Residue replacements in a minibinder against Allisonella dUTP diphosphatase

The starting design is a 75-residue minibinder with a short N-terminal strand and two helices, and it has no well-defined position on its target, dUTP diphosphatase from Allisonella. All structures and binding changes here are computed, not measured in the lab.

Target sequence: MRRFEKCATATENTRLPQRSTEQAAGYDFYSPVSITIGPKQWGMFRTHIKAKMAADDVLLIFPRSSVGCKKHMMLSNTVGVIDSDYYNNPDNEGNIVIAIYNYGDRAQHIEVGDKVAQGIFLKFGITSDDATAAQEERRGGIGITGE

Starting design: GVFFLPFSPDPELFEKMMKASEEFQDLAQKILKIVEKQIRNGDDDDEDDEEIRELLQKMRKVSQEFFRLLLKAMQ

Predicted starting complex, target first:
């Protein structure tokens, strides 16, 4: 079973990730804060979202191209590979972090509710089927499309 | 939680961070291509699953290196 949950640190601005209906089978992550990232600066923030998944699942988090291309803002965010045991870890509750770099020469603004990253669930050693249309993926939660 | 790095990073450190980010995205692209092929063909090949596992292992290493460099840049 795959599920996004809010961490205890969530605010009224925290929004659970949702699938985009027009895109590949990824979940959009939303910014819970308004921030301004200056030229040549990194911005980093917690999403206050944690992901519960099966022991043989992994969640890949990567940048959305639509955030960066227009404004010379590059999402150089290698947010990484989220394993199932990251969820509810005692250090940070499994709170997923987004890092964004502004490679442009002007400040860029991210508002509460902006889509800042995309996540895809994959299975280890069975199938990495992010559409799930072909397979039920053995255990609930229909594969990568993750509705 | 929000913070900014108050600096222009050392050019060498910045270059390493950018290379790690690019490598991560390249690896993710390779995985997505394999998955798209599997969906299009309706085919789950054991060799494809092995390749995805290897790519994920590389991605974990690259992600760890990126965050190591980021933390260093913050100091």
């Amino acid at each position: 079973m795959r599920r996004f949950e809010k961490c205890a640190t969530a605010t009224e601005n925290t929004r659970l990730p949702q699938r985009s209906t027009e895109q590949a089978a990824g979940y959009d992550f939303y910014s819970p804060v308004s921030i301004t990232i200056g030229p040549k600066q990194w911005g980093m923030f917690r999403t206050h979202i944690k992901a519960k998944m099966a022991a043989d699942d992994v969640l890949l988090i990567f940048p959305r191209s639509s955030v960066g291309c227009k404004k010379h803002m590059m999402l150089s965010n290698t947010v990484g590979v989220i394993d199932s045991d990251y969820y509810n870890n005692p250090d940070n509750e499994g709170n997923i972090v987004i890092a964004i770099y502004n490679y442009g020469d002007r400040a860029q603004h991210i508002e509460v509710g902006d889509k800042v990253a995309q996540g895809i669930f994959l299975k280890f050693g069975i199938t990495s089927d992010d559409a799930t249309a072909a397979q039920e993926e053995r255990r609930g939660g229909i594969g990568i499309t993750g509705e | 939680g929000v913070f900014f790095l108050p600096f222009s990073p050392d050019p060498e450190l910045f270059e390493k961070m950018m290379k790690a980010s690019e490598e991560f995205q390249d690896l993710a692209q390779k995985i997505l291509k394999i998955v798209e092929k599997q969906i299009r063909n309706g085919d789950d090949d054991d060799e494809d699953d092995e390749e995805i596992r290897e790519l994920l292992q590389k991605m974990r290493k690259v992600s760890q290196e990126f965050f190591r460099l980021l933390l260093k840049a913050m100091q």

Each round makes replacements in the baseline, the best design so far.

Round 1. F24E/R60Y puts an acid in the binder's first helix and an aromatic ring in its second, where neither old residue has reliable contacts. With both in place, the binder is predicted to underperform the baseline. Its position remains uncertain, so contacts cannot explain the decline, and the pair is dropped.

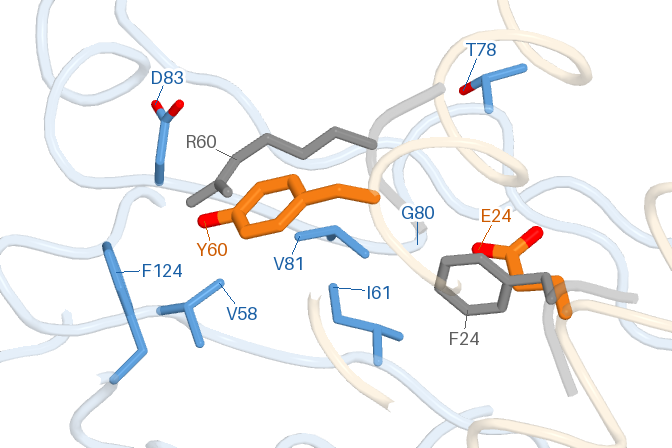
R60Y and F24E near target Ile61, Val81 and Asp83, with old side chains gray, new ones orange and target residues blue. Dashes in these pictures mark polar contacts in a single prediction; the text counts only contacts that most of the models share.

Round 2. F4L/M59G trims binder Phe4 in the strand and removes the Met59 side chain in the second helix, both without established partners. The computed binding verdict is neutral. No clear pose emerges, and the baseline stands.

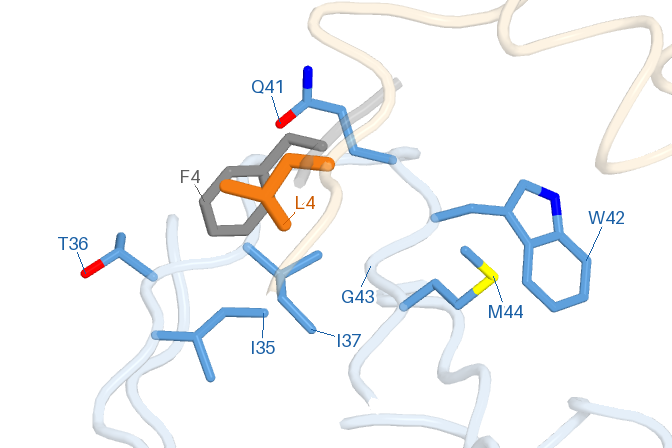
F4L with target Ile35, Trp42 and Met44.

Round 3. L5Q/L32N/M74F makes leucines in the strand and first helix polar and adds a ring near the C-terminus, all at positions with no defined contacts. Versus the baseline, the variant is expected to bind about equally well. Its placement is still unresolved, and it is not kept.

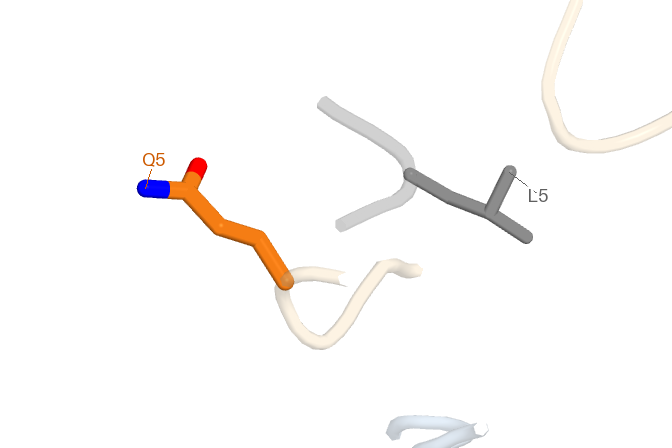
L5Q, with the old binder laid onto the new pose and no target residue close enough to draw.

Round 4. I52L/F67L puts leucine at two already hydrophobic positions in the second helix, neither with a known partner. The variant's predicted affinity stays roughly level with the baseline. No interface takes shape, and both are discarded.

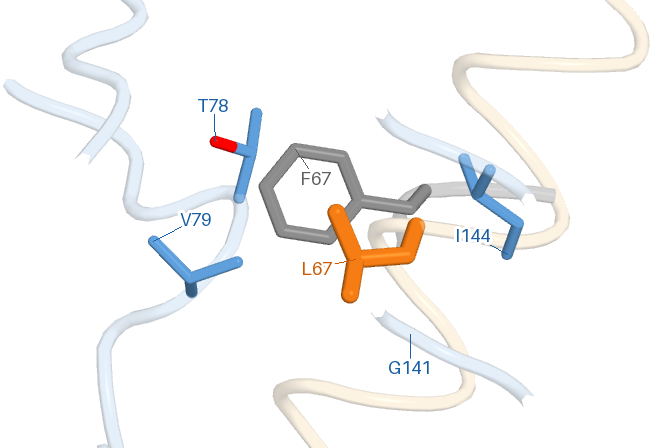
F67L with target Thr78 and Val79.

Round 5. G1S/F66Q adds polar groups at the N-terminus and in the second helix, where the old residues lack dependable contacts. Computationally, this binder binds comparably to the baseline. It too finds no settled position and is set aside.

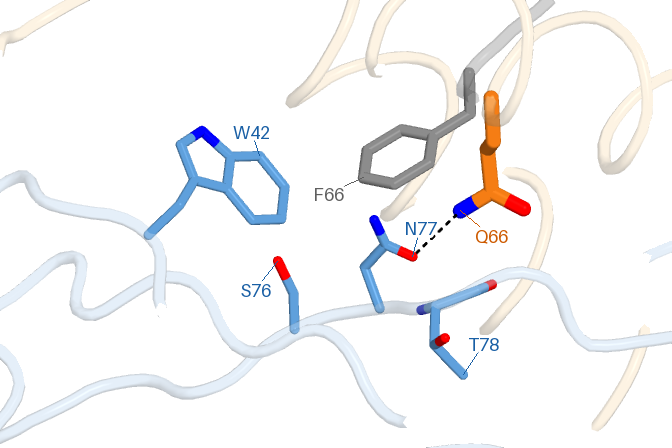
F66Q with target Trp42, Ser76 and Asn77.

Round 6. D44L/F66L puts leucine in the acidic loop between the helices and in place of binder Phe66, neither with assigned contacts. The pair is predicted to leave the interaction essentially unchanged. The pose stays undefined, and the baseline remains.

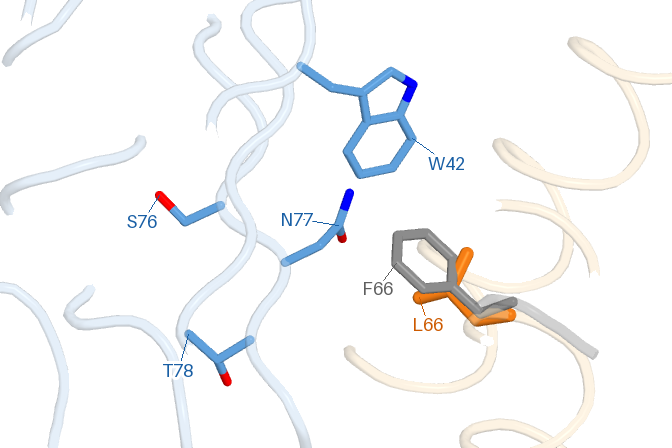
F66L with target Trp42, Asn77 and Thr78.

Round 7. F3I/F66L repeats that second-helix replacement and exchanges binder Phe3, another ring without a firm partner, for isoleucine. With these in place, the modelled binder about matches the baseline. It remains unplaced, so the starting design continues.

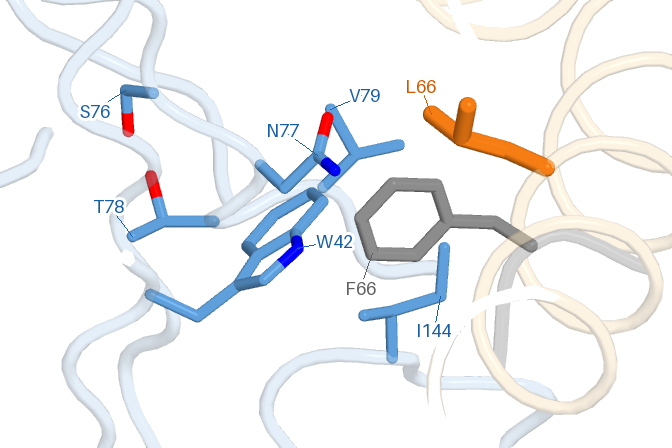
F66L with target Trp42, Val79 and Ile144.

Round 8. F14N/L70M puts an amide in the first helix and a flexible hydrophobic chain in the second, where the old residues have no reliable contacts. The predicted binding verdict is favorable, and this becomes the baseline. A defined pose appears: binder Asn14 hydrogen-bonds to target Trp42 and Tyr101, while binder Met70 rests against target Met44. Directional hydrogen bonds may help fix the orientation, though either replacement could be responsible.

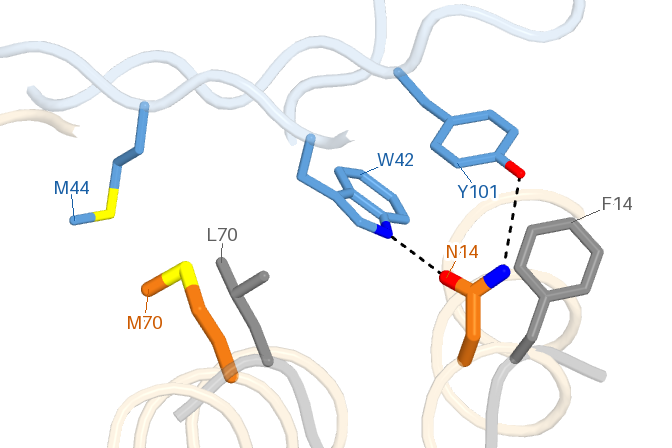
F14N and L70M with target Trp42, Met44 and Tyr101.

Round 9. L56M/S63A alters the second helix, where Leu56 lies against target Val58, Leu60 and Leu122, and Ser63 hydrogen-bonds to the backbone of target Val79. Versus the baseline, the variant is predicted to bind far worse. The defined pose disappears, and the pair is dropped. Alanine lacks serine's hydroxyl, and methionine may fit the hydrophobic patch less snugly; either could explain the loss.

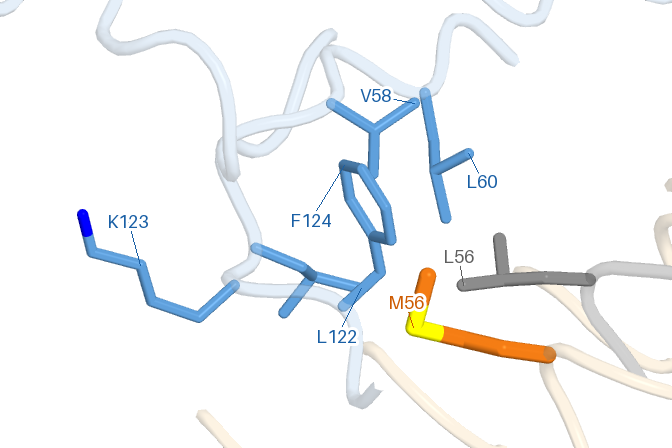
L56M with target Val58, Leu60 and Leu122.

Round 10. M17R replaces a first-helix methionine that leans on target Trp42. The variant's computed affinity sinks far below the baseline. No reliable pose survives, and methionine stays. This lone replacement suggests that the site beside the tryptophan ring needs an uncharged, hydrophobic side chain.

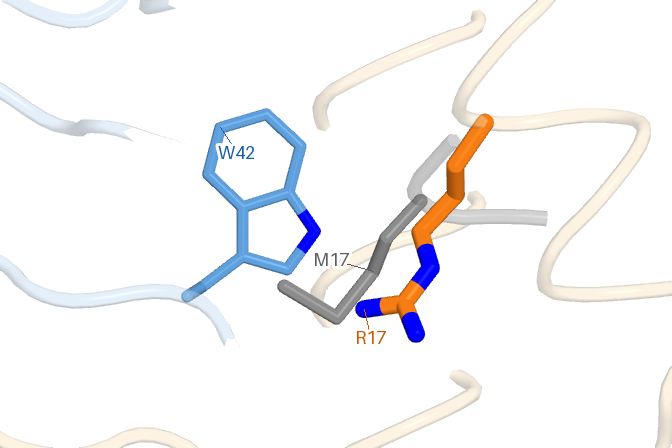
M17R with target Trp42.

Round 11. R53S/S63L changes second-helix Arg53, which contacts target Gly125, and Ser63, the partner of the target Val79 backbone. Computationally, this binder binds much less favorably than the baseline. It loses its placement and is discarded. Both Ser63 variants lack the hydroxyl, which points to that hydrogen bond, although each carries another replacement.

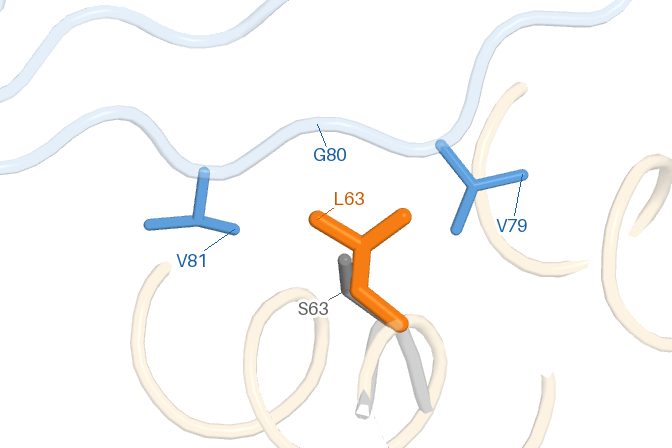
S63L, with the variant laid onto the earlier design's pose, near target Val79, Gly80 and Val81.

Round 12. F4Q/M18L/M59A changes three binder residues. Strand Phe4 touches target Ile35, Met44 and Phe45; first-helix Met18 touches target Trp42, Tyr101 and Tyr103; and second-helix Met59 touches target Leu60. The set is predicted to strengthen the interaction and becomes the baseline. Leu18 keeps the aromatic neighbors, while Gln4 only grazes target Ile35 and Met44, and Ala59 target Val81. Binder Phe24 now reaches target Leu60 as Leu56 leaves it, and Asn14 loses its bond to target Tyr101. Smaller side chains may let the helices reseat, but the contacts do not clearly explain the gain.

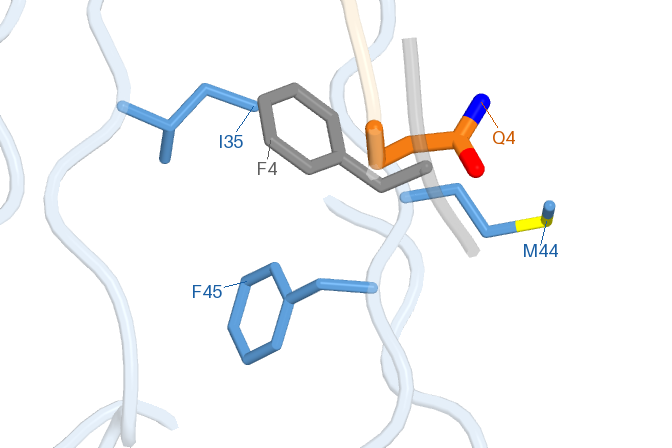
F4Q with target Ile35, Met44 and Phe45.

Round 13. N14F/L18M restores two starting residues in the first helix, where Asn14 hydrogen-bonds to target Trp42 and Leu18 sits among target Trp42, Tyr101 and Tyr103. With these in place, the binder is predicted to underperform the baseline by a wide margin. Phe14 meets target Tyr101 but cannot make the hydrogen bond, and Met18 loses target Tyr103. Since Met18 was tolerated in round 8, losing asparagine seems the likelier cause. Neither is kept.

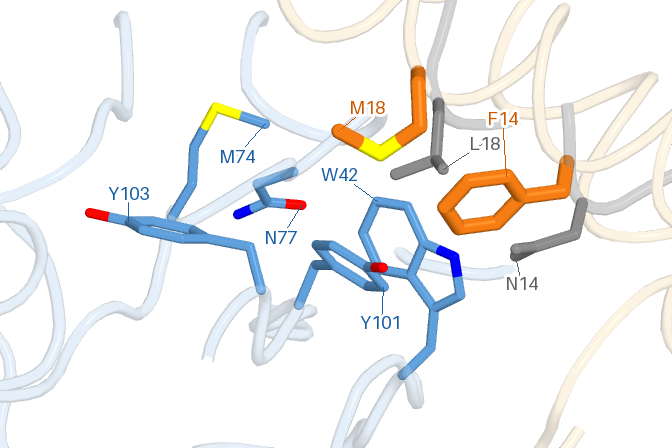
L18M and N14F with target Trp42, Tyr101 and Tyr103.

Round 14. F7K/F24H/Q29P alters the strand and first helix. Binder Phe7 engages target Trp42 through both ring and backbone, Phe24 covers target Leu60, Gly80 and Val81, and Gln29 has no consistent partner. The computed binding verdict is strongly unfavorable. The binder shifts: Lys7 merely brushes target Gln41, and His24 moves to target Thr78 and Val79, hydrogen-bonding to the latter's backbone. Lost hydrophobic anchors and a helix-disrupting proline could each contribute. The baseline stands.

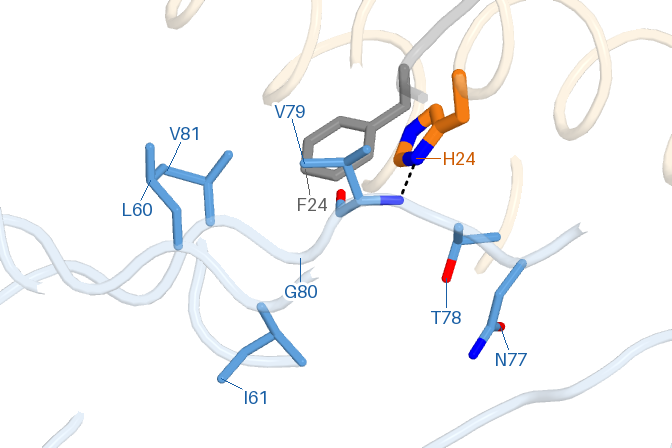
F24H with target Leu60, Thr78, Val79 and Val81.

Round 15. F3D/Q4V replaces binder Phe3, which lies against target Phe45 and Arg46, and Gln4, in light contact with target Ile35 and Met44. Versus the baseline, the variant is expected to bind better, and it is carried forward. Asp3 forms a backbone-to-backbone hydrogen bond with target Arg46, as binder Leu5 now does with target Met44, and Val4 nestles against target Val33 and Ile35. Valine's preference for strands and an acid beside the arginine may both help the strands pair.

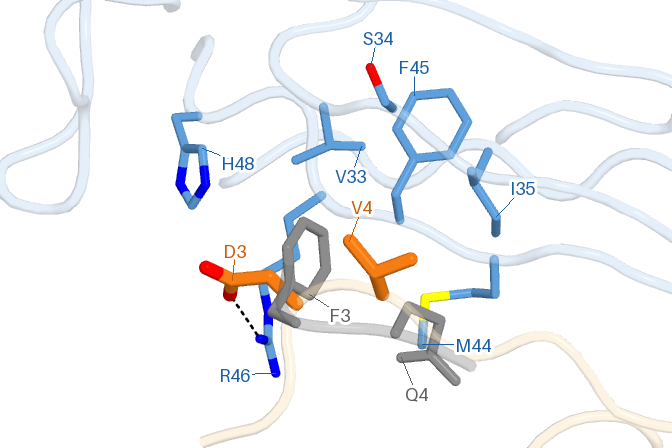
F3D and Q4V with target Val33, Ile35, Met44 and Arg46.

Round 16. F7I/M17D changes binder Phe7 and Met17, which both touch target Trp42, Phe7 also through a backbone hydrogen bond. The variant's predicted affinity falls far below the baseline. Ile7 moves to target Gln41, and although Asp17 stays by the tryptophan, binder Pro9, Asn14 and Leu18 all lose it. The cluster probably depends on an aromatic residue at 7, an uncharged one at 17, or both. The pair is dropped.

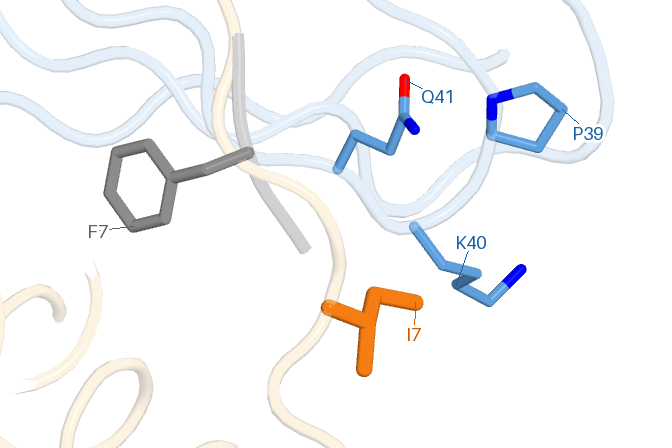
F7I, with the old binder laid onto the new pose, near target Pro39, Lys40 and Gln41.

Round 17. D3E/A28L lengthens binder Asp3, backbone-paired with target Arg46, and enlarges first-helix Ala28, which skims target Leu60 and Phe62. Computationally, this binder binds less favorably than the baseline. Glu3 trades the backbone pairing for a hydrogen bond to target His48. Leu28 presses on target Leu60 and Phe62, but binder Phe24 loses target Leu60 and Leu56 loses target Leu122. Crowding or poorer strand pairing may be the cost, and neither replacement is kept.

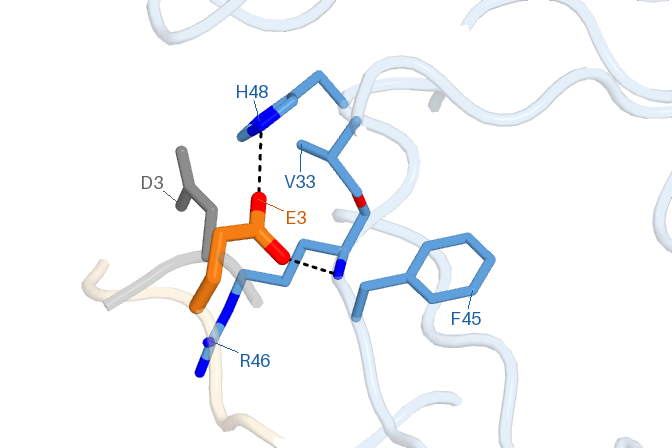
D3E with target Phe45, Arg46 and His48.

Round 18. L5A shortens a strand residue whose backbone hydrogen-bonds to target Met44. It is predicted to strengthen the interaction and is retained. The backbone bond persists, binder Phe7 gains target Met44, and Phe24 gains target Ile61, while Phe67 leaves target Thr78. The smaller side chain probably makes room for Phe7 to approach the methionine.

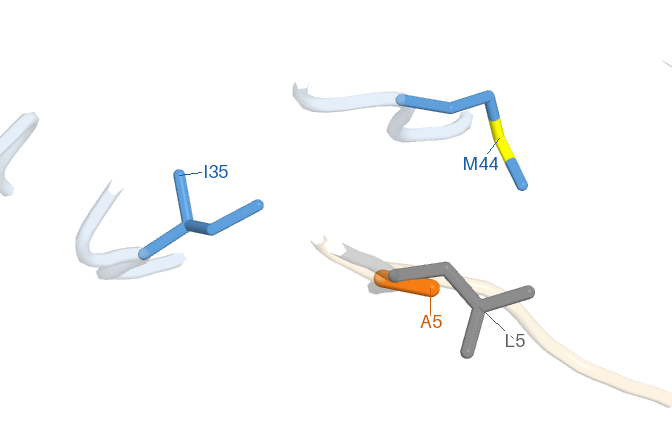
L5A with target Ile35 and Met44.

The best design carries F3D/F4V/L5A/F14N/M18L/M59A/L70M. It has a well-defined modelled interface and is predicted to bind far better than the start.

Final design: GVDVAPFSPDPELNEKMLKASEEFQDLAQKILKIVEKQIRNGDDDDEDDEEIRELLQKARKVSQEFFRLMLKAMQ

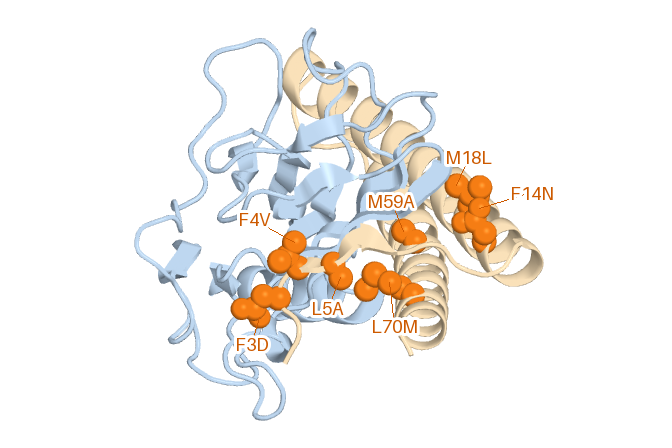
The final complex, with the target pale blue, the binder pale orange and side chains that differ from the start as orange spheres.

The predictions favor a binder strand whose backbone pairs with target Trp42, Met44 and Arg46. Along it, Asp3 forms a salt bridge with target Arg46, Val4 fits against target Val33, Ile35 and Phe45, and position 5 does better with alanine than leucine. Target Trp42 is the hub, surrounded by binder Phe7, Pro9, Met17, Leu18 and Phe66, with Asn14 supplying a hydrogen bond. Binder Met70 and Met74 cover target Met44.

The helices also span a hydrophobic patch at target Val58, Leu60, Phe62 and Leu122, using binder Phe24, Ile31, Leu32 and Leu56. Nearby, the small polar Ser63 hydrogen-bonds to the backbone of target Gly80, and binder Arg60 pairs with target Asp83.

The clearest thing to avoid, by these predictions, is charge at binder position 17. Removing Phe7, Asn14, Phe24 or the Ser63 hydroxyl, or enlarging Asp3 or Ala28, also appears unfavorable, though these changes were only tested in combinations.